# A nanobody against KhpA, edit by edit

The target is KhpA, an RNA-binding protein from Acidobacteriaceae. The site spans helical surface, a neighboring strand and nearby loops, including the N-terminal stretch.

Target sequence: MSDERSIPAVGADDTHTLVTQIARALVDHPEAVLVQAVEREECTILRLHVSESDIGKVIGKQGRTAHSLRTILSAVSMKYHHRYTLDIVENNPAPHAVPAPMMSPEPPA

Starting nanobody: QVQLQESGGGLVQAGGSLRLSCAASGRTSSIKFMGWFRQAPGKEREFVAAVLWSDGSTYNADSVKGRFTISRDNAKNTVSLQMNSLKPEDTAVYYCAATRVYDLNEEEYDYWGQGTQVTVSS

Predicted structure:
Amino acid sequence: MSDERSIPAVGADDTHTLVTQIARALVDHPEAVLVQAVEREECTILRLHVSESDIGKVIGKQGRTAHSLRTILSAVSMKYHHRYTLDIVENNPAPHAVPAPMMSPEPPA
Amino acid sequence: QVQLQESGGGLVQAGGSLRLSCAASGRTSSIKFMGWFRQAPGKEREFVAAVLWSDGSTYNADSVKGRFTISRDNAKNTVSLQMNSLKPEDTAVYYCAATRVYDLNEEEYDYWGQGTQVTVSS
């Protein structure tokens, strides 16, 4: 059953905190770290936003750091029986803001 | 589950300041992001600022960076928006809003206040 409700997946708090804290530890600008959890029916995509100057620090030499993060998330996914994947956002988004959020065309009442 | 109530709107001269507050009640432990949107007449509603509930991290739209400061009251379920150096283009209805998920996309905000009018005259 597909539902558009905004309900976090099981383990969302743990995974959001985990990725946030690891990213903050790796970067020069921890205040710019934002982890967006995009909820899908079958998985949750964790979109990691960092300062442009810090992208290399979360990817690592030859991608080794990003690979390690994805390995950790794979293990967390097994723990919660829910797939968590990592997307390191490499676009040049507006500073100190999330990439343009998907706007709802209809405001609440 | 969560009720949001804004306060602090009004009329102010350009260059002036206002402070908006939003009080959350109910199941506030479910909140992930809480913050503000605004809608000017004839325009689409836009993100202004939000705070990550768990640790107080803040995020601002570029259009208000350096002028607006969002903060969370550690002892209360309240966020505040300090608006300095106000311009006529800041005139809008300001809405307090909160998410249950770690996503700042407007579609993911389940809880909304009634809105408070801010008018900046020249």

Nothing here was tested at the bench: structures and binding effects alike come from a model. Residues are numbered sequentially along each chain, not by an antibody scheme. Each mutant is made from, and compared with, the best design so far, called the current lead.

## CDR2 and the target's N-terminal stretch

The binder's Thr58, in CDR2, has no lasting contact with the target. What happens on changing Thr58 to Gly?

Prediction: Affinity increases, and this mutant becomes the current lead. Gly58 makes no lasting contact either, but the pose shifts and the binder's Glu106 now rests against the target's Pro105. Glycine's flexibility may let the loop settle differently, though the contacts give no clear explanation.

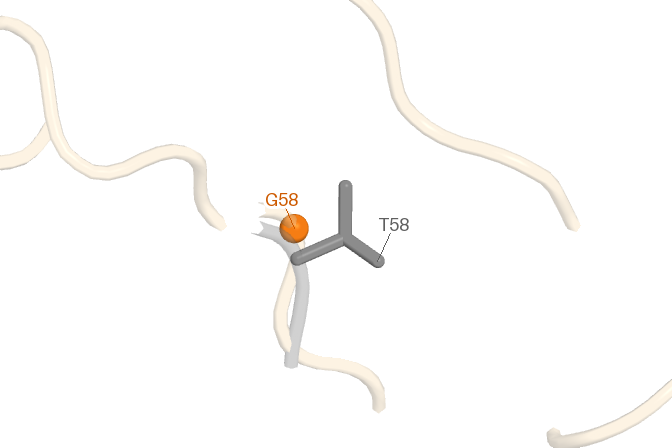
Thr58 to Gly, with no target residue near enough to draw; close-ups show old side chains in gray, new ones in orange and target residues in blue. Only one of the repeated predictions is pictured each time, with dashes for its possible hydrogen bonds; some don't hold up in repeat predictions, and the text doesn't count them.

In CDR3, Val101 lies against the target's Ser6, Ile7 and Pro8. How does Val101 to Gln fare?

Prediction: The calculation favors it, and the edit is carried forward. Gln101 packs against Ser6 and hydrogen-bonds to its backbone, which valine's side chain cannot do. An exposed backbone plausibly suits a polar partner. The pose also moves, trading contacts with the target's Pro105 and Pro107 for packing against its His96, and bringing the binder's Arg100 near the target's Arg5.

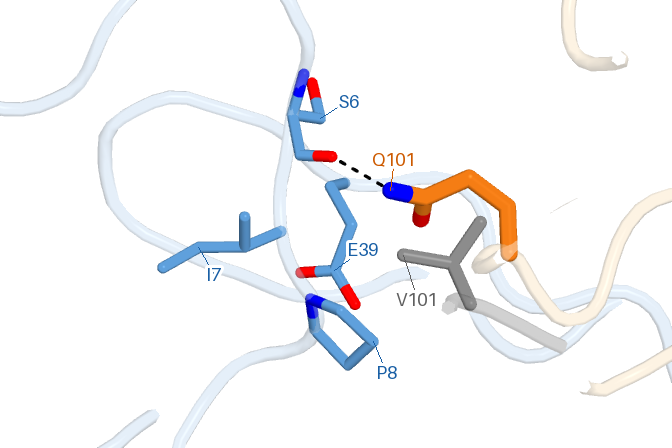
Val101 to Gln, with target Ser6, Ile7, Pro8 and Glu39.

## Around the target's Asp13

Tyr102, in CDR3, hydrogen-bonds to the target's Asp13, packs against Asp13, His16 and Ala37, and pairs backbone to backbone with Ala37. What comes of Tyr102 to Val?

Prediction: Affinity decreases sharply, and the model cannot place the binder reliably. Valine is probably too short to bridge helix and strand, and it has no hydroxyl to offer Asp13.

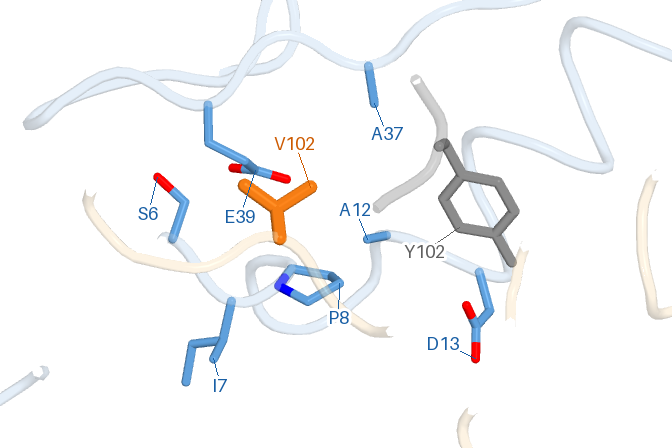
Tyr102 to Val, overlaid on the lead's pose, with target residues including Ala12, Asp13 and Ala37.

Lys32, in CDR1, forms a salt bridge with the same Asp13. What does Lys32 to Asn do?

Prediction: This mutant is strongly disfavored, and its position on the target becomes uncertain. Asparagine is polar but shorter and uncharged, so loss of the salt bridge is the likely cause.

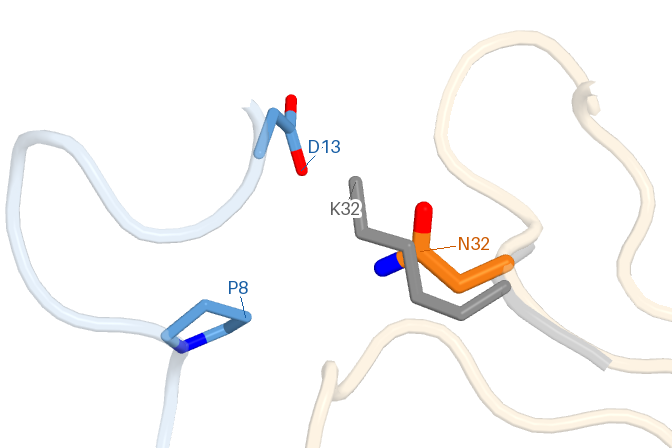
Lys32 to Asn, overlaid on the lead's pose, with target Pro8 and Asp13.

## The target's strand and the CDR2 turn

Asp103, in CDR3, touches and hydrogen-bonds to Gln36 on the target's strand. How does the calculation treat Asp103 to Val?

Prediction: Affinity is about the same, so the current lead stays. Val103 packs against the target's Val38 instead. In the shifted pose, the binder's Leu104 gains a backbone hydrogen bond to Gln36 and Tyr102 reaches Ala12, while packing against His96 is lost. The gains and losses may simply cancel.

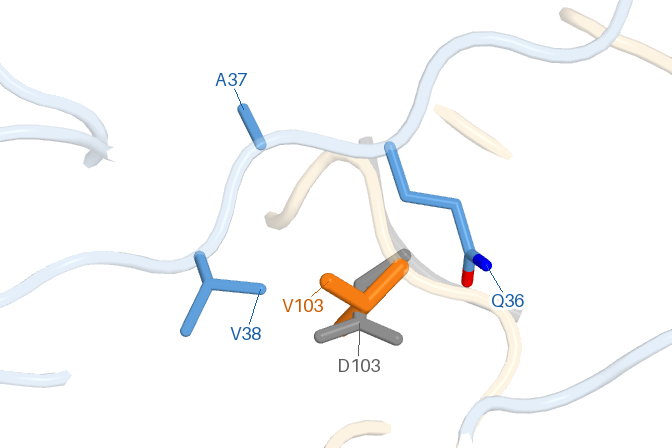
Asp103 to Val, with target Gln36, Ala37 and Val38.

Gly56, in CDR2, makes no consistent contact, though its neighbors Asp55 and Ser57 engage the target's Arg24. What follows from Gly56 to Val?

Prediction: Affinity decreases, and the edit is dropped. The pose shifts, but Val56 finds no steady partner, so contacts do not explain the result. Glycine may permit a backbone turn that branched valine resists.

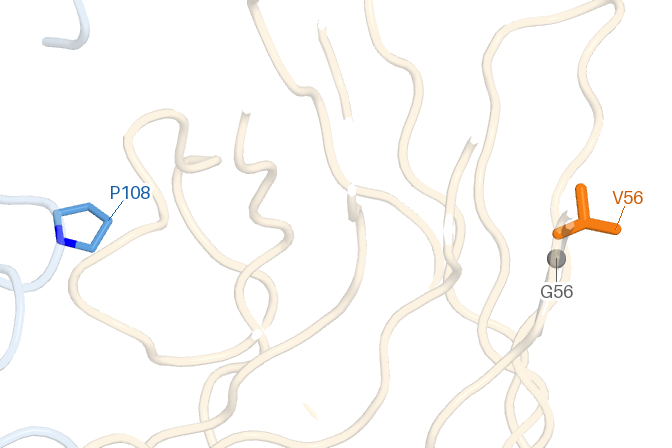
Gly56 to Val, with target Pro108.

## Beside the target's His16

The ring of Tyr102 lies against His16, Asp13 and Ala37 of the target. What is the effect of Tyr102 to Arg?

Prediction: The calculation heavily disfavors it and finds no dependable pose. Arginine could in principle pair with Asp13, but a flexible, charged chain is apparently a poor substitute for a flat ring here.

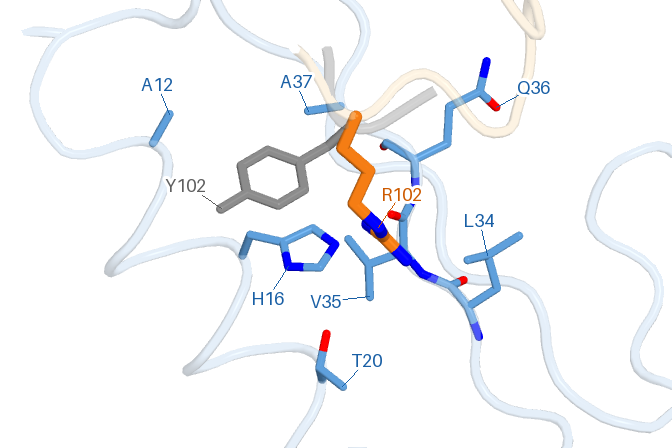
Tyr102 to Arg, overlaid on the lead's pose, with target residues including Ala12, His16 and Ala37.

Leu52, in CDR2, also packs against His16. Where does Leu52 to Tyr leave the design?

Prediction: Far behind the current lead, with no trustworthy placement on the target. The space beside the helix may fit leucine but be too tight for a longer, rigid ring.

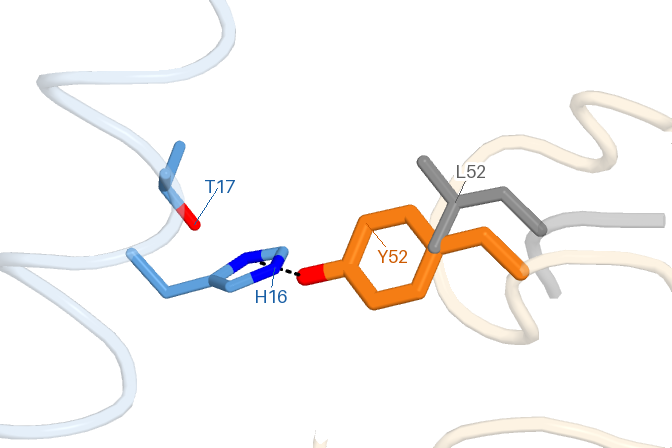
Leu52 to Tyr, with target His16 and Thr17.

## Along CDR3 and CDR1

Arg100, in CDR3, sits near the target's Arg5, positive charge beside positive charge. What results from Arg100 to Gly?

Prediction: Affinity hardly moves, and Arg100 stays. Gly100 only grazes the target's Pro8, while the binder's Glu107 gains a backbone hydrogen bond to Arg5. The repulsion was perhaps mild, as it can be between mobile side chains in water.

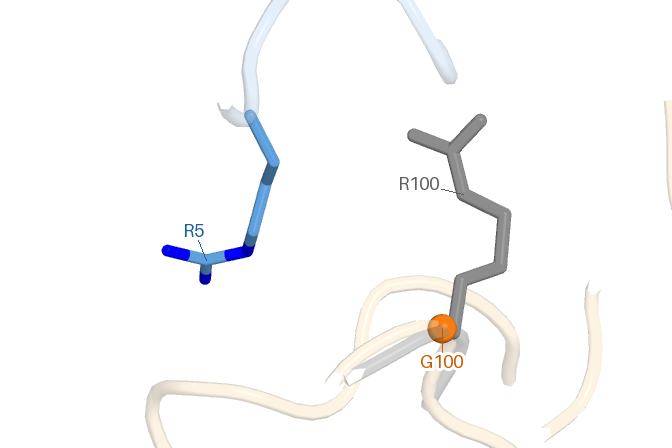
Arg100 to Gly, with target Arg5.

Tyr102 both packs against the target's Asp13 and hydrogen-bonds to it. How does Tyr102 to Asn compare?

Prediction: A large decrease in affinity follows, and the binding pose is left in doubt. Asparagine can donate hydrogen bonds, but it probably lacks the reach and broad surface of tyrosine.

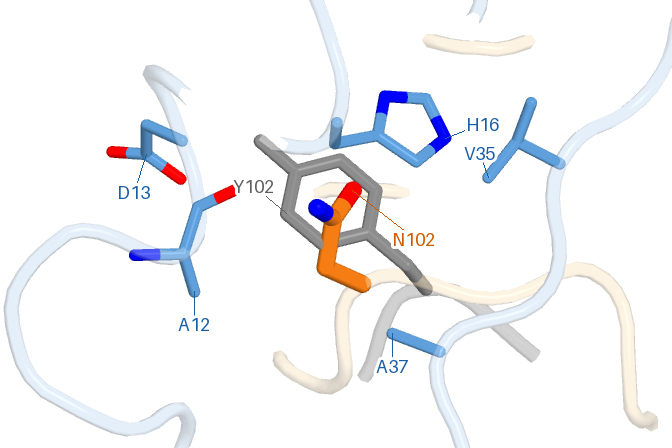
Tyr102 to Asn, overlaid on the lead's pose, with target residues including Asp13, His16 and Ala37.

Phe33, in CDR1, rests on Leu34 of the target's strand. What about Phe33 to Tyr?

Prediction: The mutant is neither favored nor disfavored, and is not kept. Tyr33 lightly brushes the target's His16, Leu34 and Val35, and Tyr102 picks up Ala12. The added hydroxyl seems tolerated but finds no hydrogen-bond partner on the target.

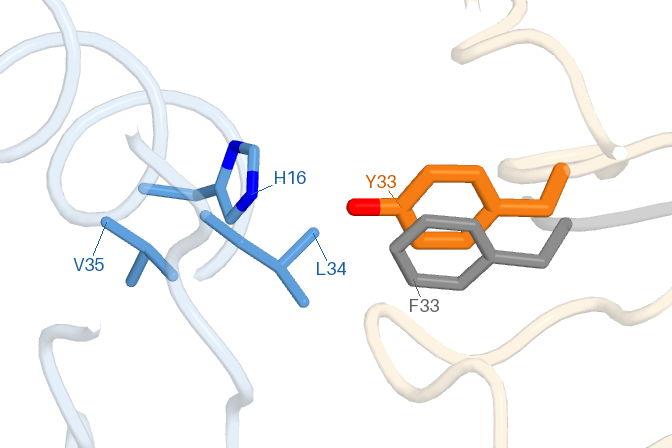
Phe33 to Tyr, with target His16, Leu34 and Val35.

Leu104, in CDR3, packs against the target's Leu34 and His96. What changes with Leu104 to Pro?

Prediction: Affinity holds roughly level, leaving the current lead in place. Pro104 keeps Leu34 and exchanges His96 for Val98, while the binder's Gln101 gains a hydrogen bond to the backbone of Ile7. Either nonpolar side chain appears able to cover this patch.

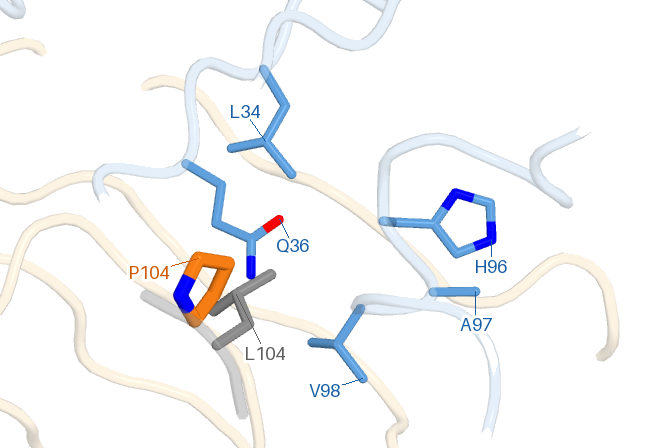
Leu104 to Pro, with target residues including Leu34, His96 and Val98.

## CDR3 between helix and strand

Tyr102 spans the gap from the target's helical Asp13 and His16 to Ala37 on the strand. What is the outcome of Tyr102 to Ile?

Prediction: Affinity drops steeply, and no convincing complex emerges. Hydrophobic bulk alone seems insufficient, since isoleucine has neither the flat shape nor the polar tip.

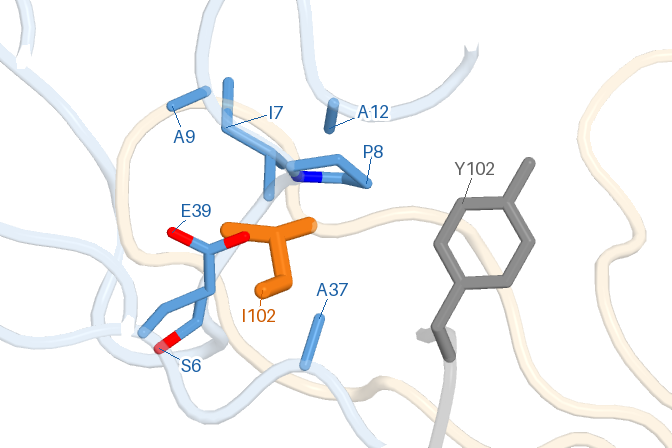
Tyr102 to Ile, overlaid on the lead's pose, with target residues including Pro8, Ala12 and Ala37.

The binder's Arg100 still lies close to the target's Arg5. How does Arg100 to Leu turn out?

Prediction: The calculation sees little difference, and the edit is set aside. Like glycine, Leu100 makes only glancing contact with Pro8. This suggests that removing the charge gains little and that leucine finds little to pack against.

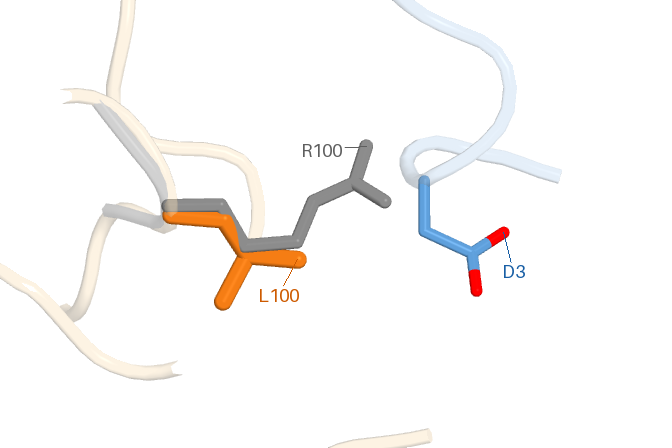
Arg100 to Leu, with the earlier binder overlaid on the new pose and target Asp3 drawn.

Besides its side-chain contacts with the target's Asp13 and His16, Tyr102 bonds through its backbone to Ala37. What happens with Tyr102 to Ala?

Prediction: The mutant is disfavored by a wide margin and has no reliable pose. Alanine keeps the same backbone groups, so backbone pairing alone seems unable to seat the loop.

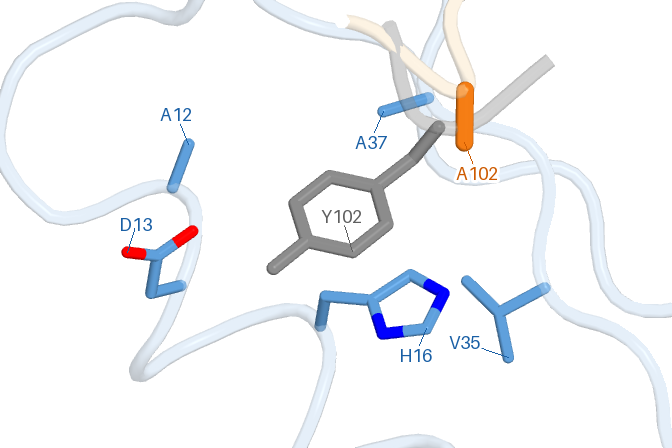
Tyr102 to Ala, overlaid on the lead's pose, with target residues including Asp13, His16 and Ala37.

Asp103 packs and hydrogen-bonds against the target's Gln36. What does the model make of Asp103 to Asn?

Prediction: Affinity increases, giving a new current lead. Asn103 hydrogen-bonds to the backbone of the target's Ala37. As the pose adjusts, the binder's Arg100 leaves Arg5 for a salt bridge with Asp3, Tyr102 reaches Ala12, and Leu104 makes a backbone hydrogen bond to Gln36. Valine also removed the charge and brought those Ala12 and Gln36 contacts without a net gain, so the amide's bond or the new salt bridge more likely makes the difference.

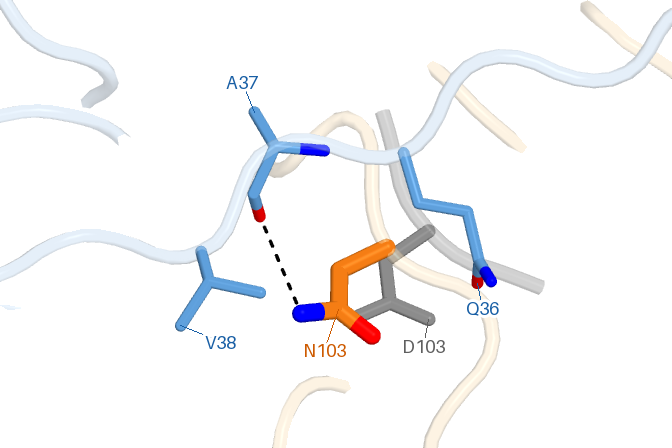
Asp103 to Asn, with target Gln36, Ala37 and Val38.

## What this target wants

The best design combines Thr58 to Gly, Val101 to Gln and Asp103 to Asn. Its interface is confidently modelled, and its predicted affinity is far above that of the starting nanobody.

Final nanobody: QVQLQESGGGLVQAGGSLRLSCAASGRTSSIKFMGWFRQAPGKEREFVAAVLWSDGSGYNADSVKGRFTISRDNAKNTVSLQMNSLKPEDTAVYYCAATRQYNLNEEEYDYWGQGTQVTVSS

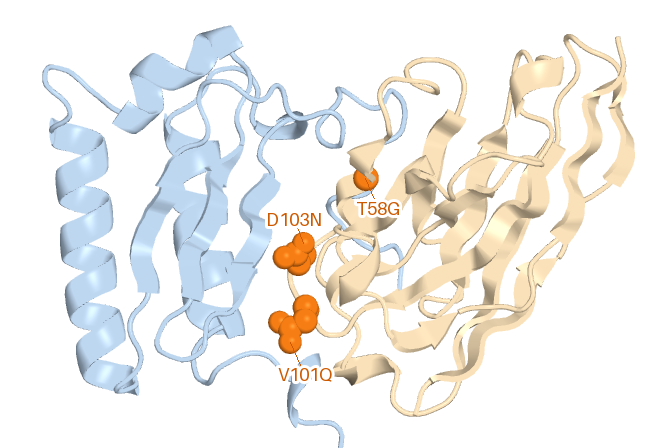
The final complex, with the target in pale blue, the binder in pale orange and the changed side chains as orange spheres.

The predictions favor a binder anchored on the target's Asp13 and His16. That means Tyr102, with its ring and hydroxyl, a long positive side chain such as Lys32, and a moderately sized nonpolar one such as Leu52. Every replacement tried at these positions is strongly disfavored, although no other aromatic was tried at 102.

Around that anchor, they favor neutral amides that bond to target backbone: Gln101 at Ser6 and Ile7, and Asn103 at Ala37. The binder's Phe33, Tyr59 and Leu104 cover the target's Leu34, with some latitude at 33 and 104. The Asp55 and Ser57 contacts with the target's Arg24 persist but were never probed by an edit.

In CDR2, the calculation prefers glycine at 56 and 58, possibly for loop shape. It discourages shortening Lys32, enlarging Leu52 to a ring, or giving up the ring of Tyr102.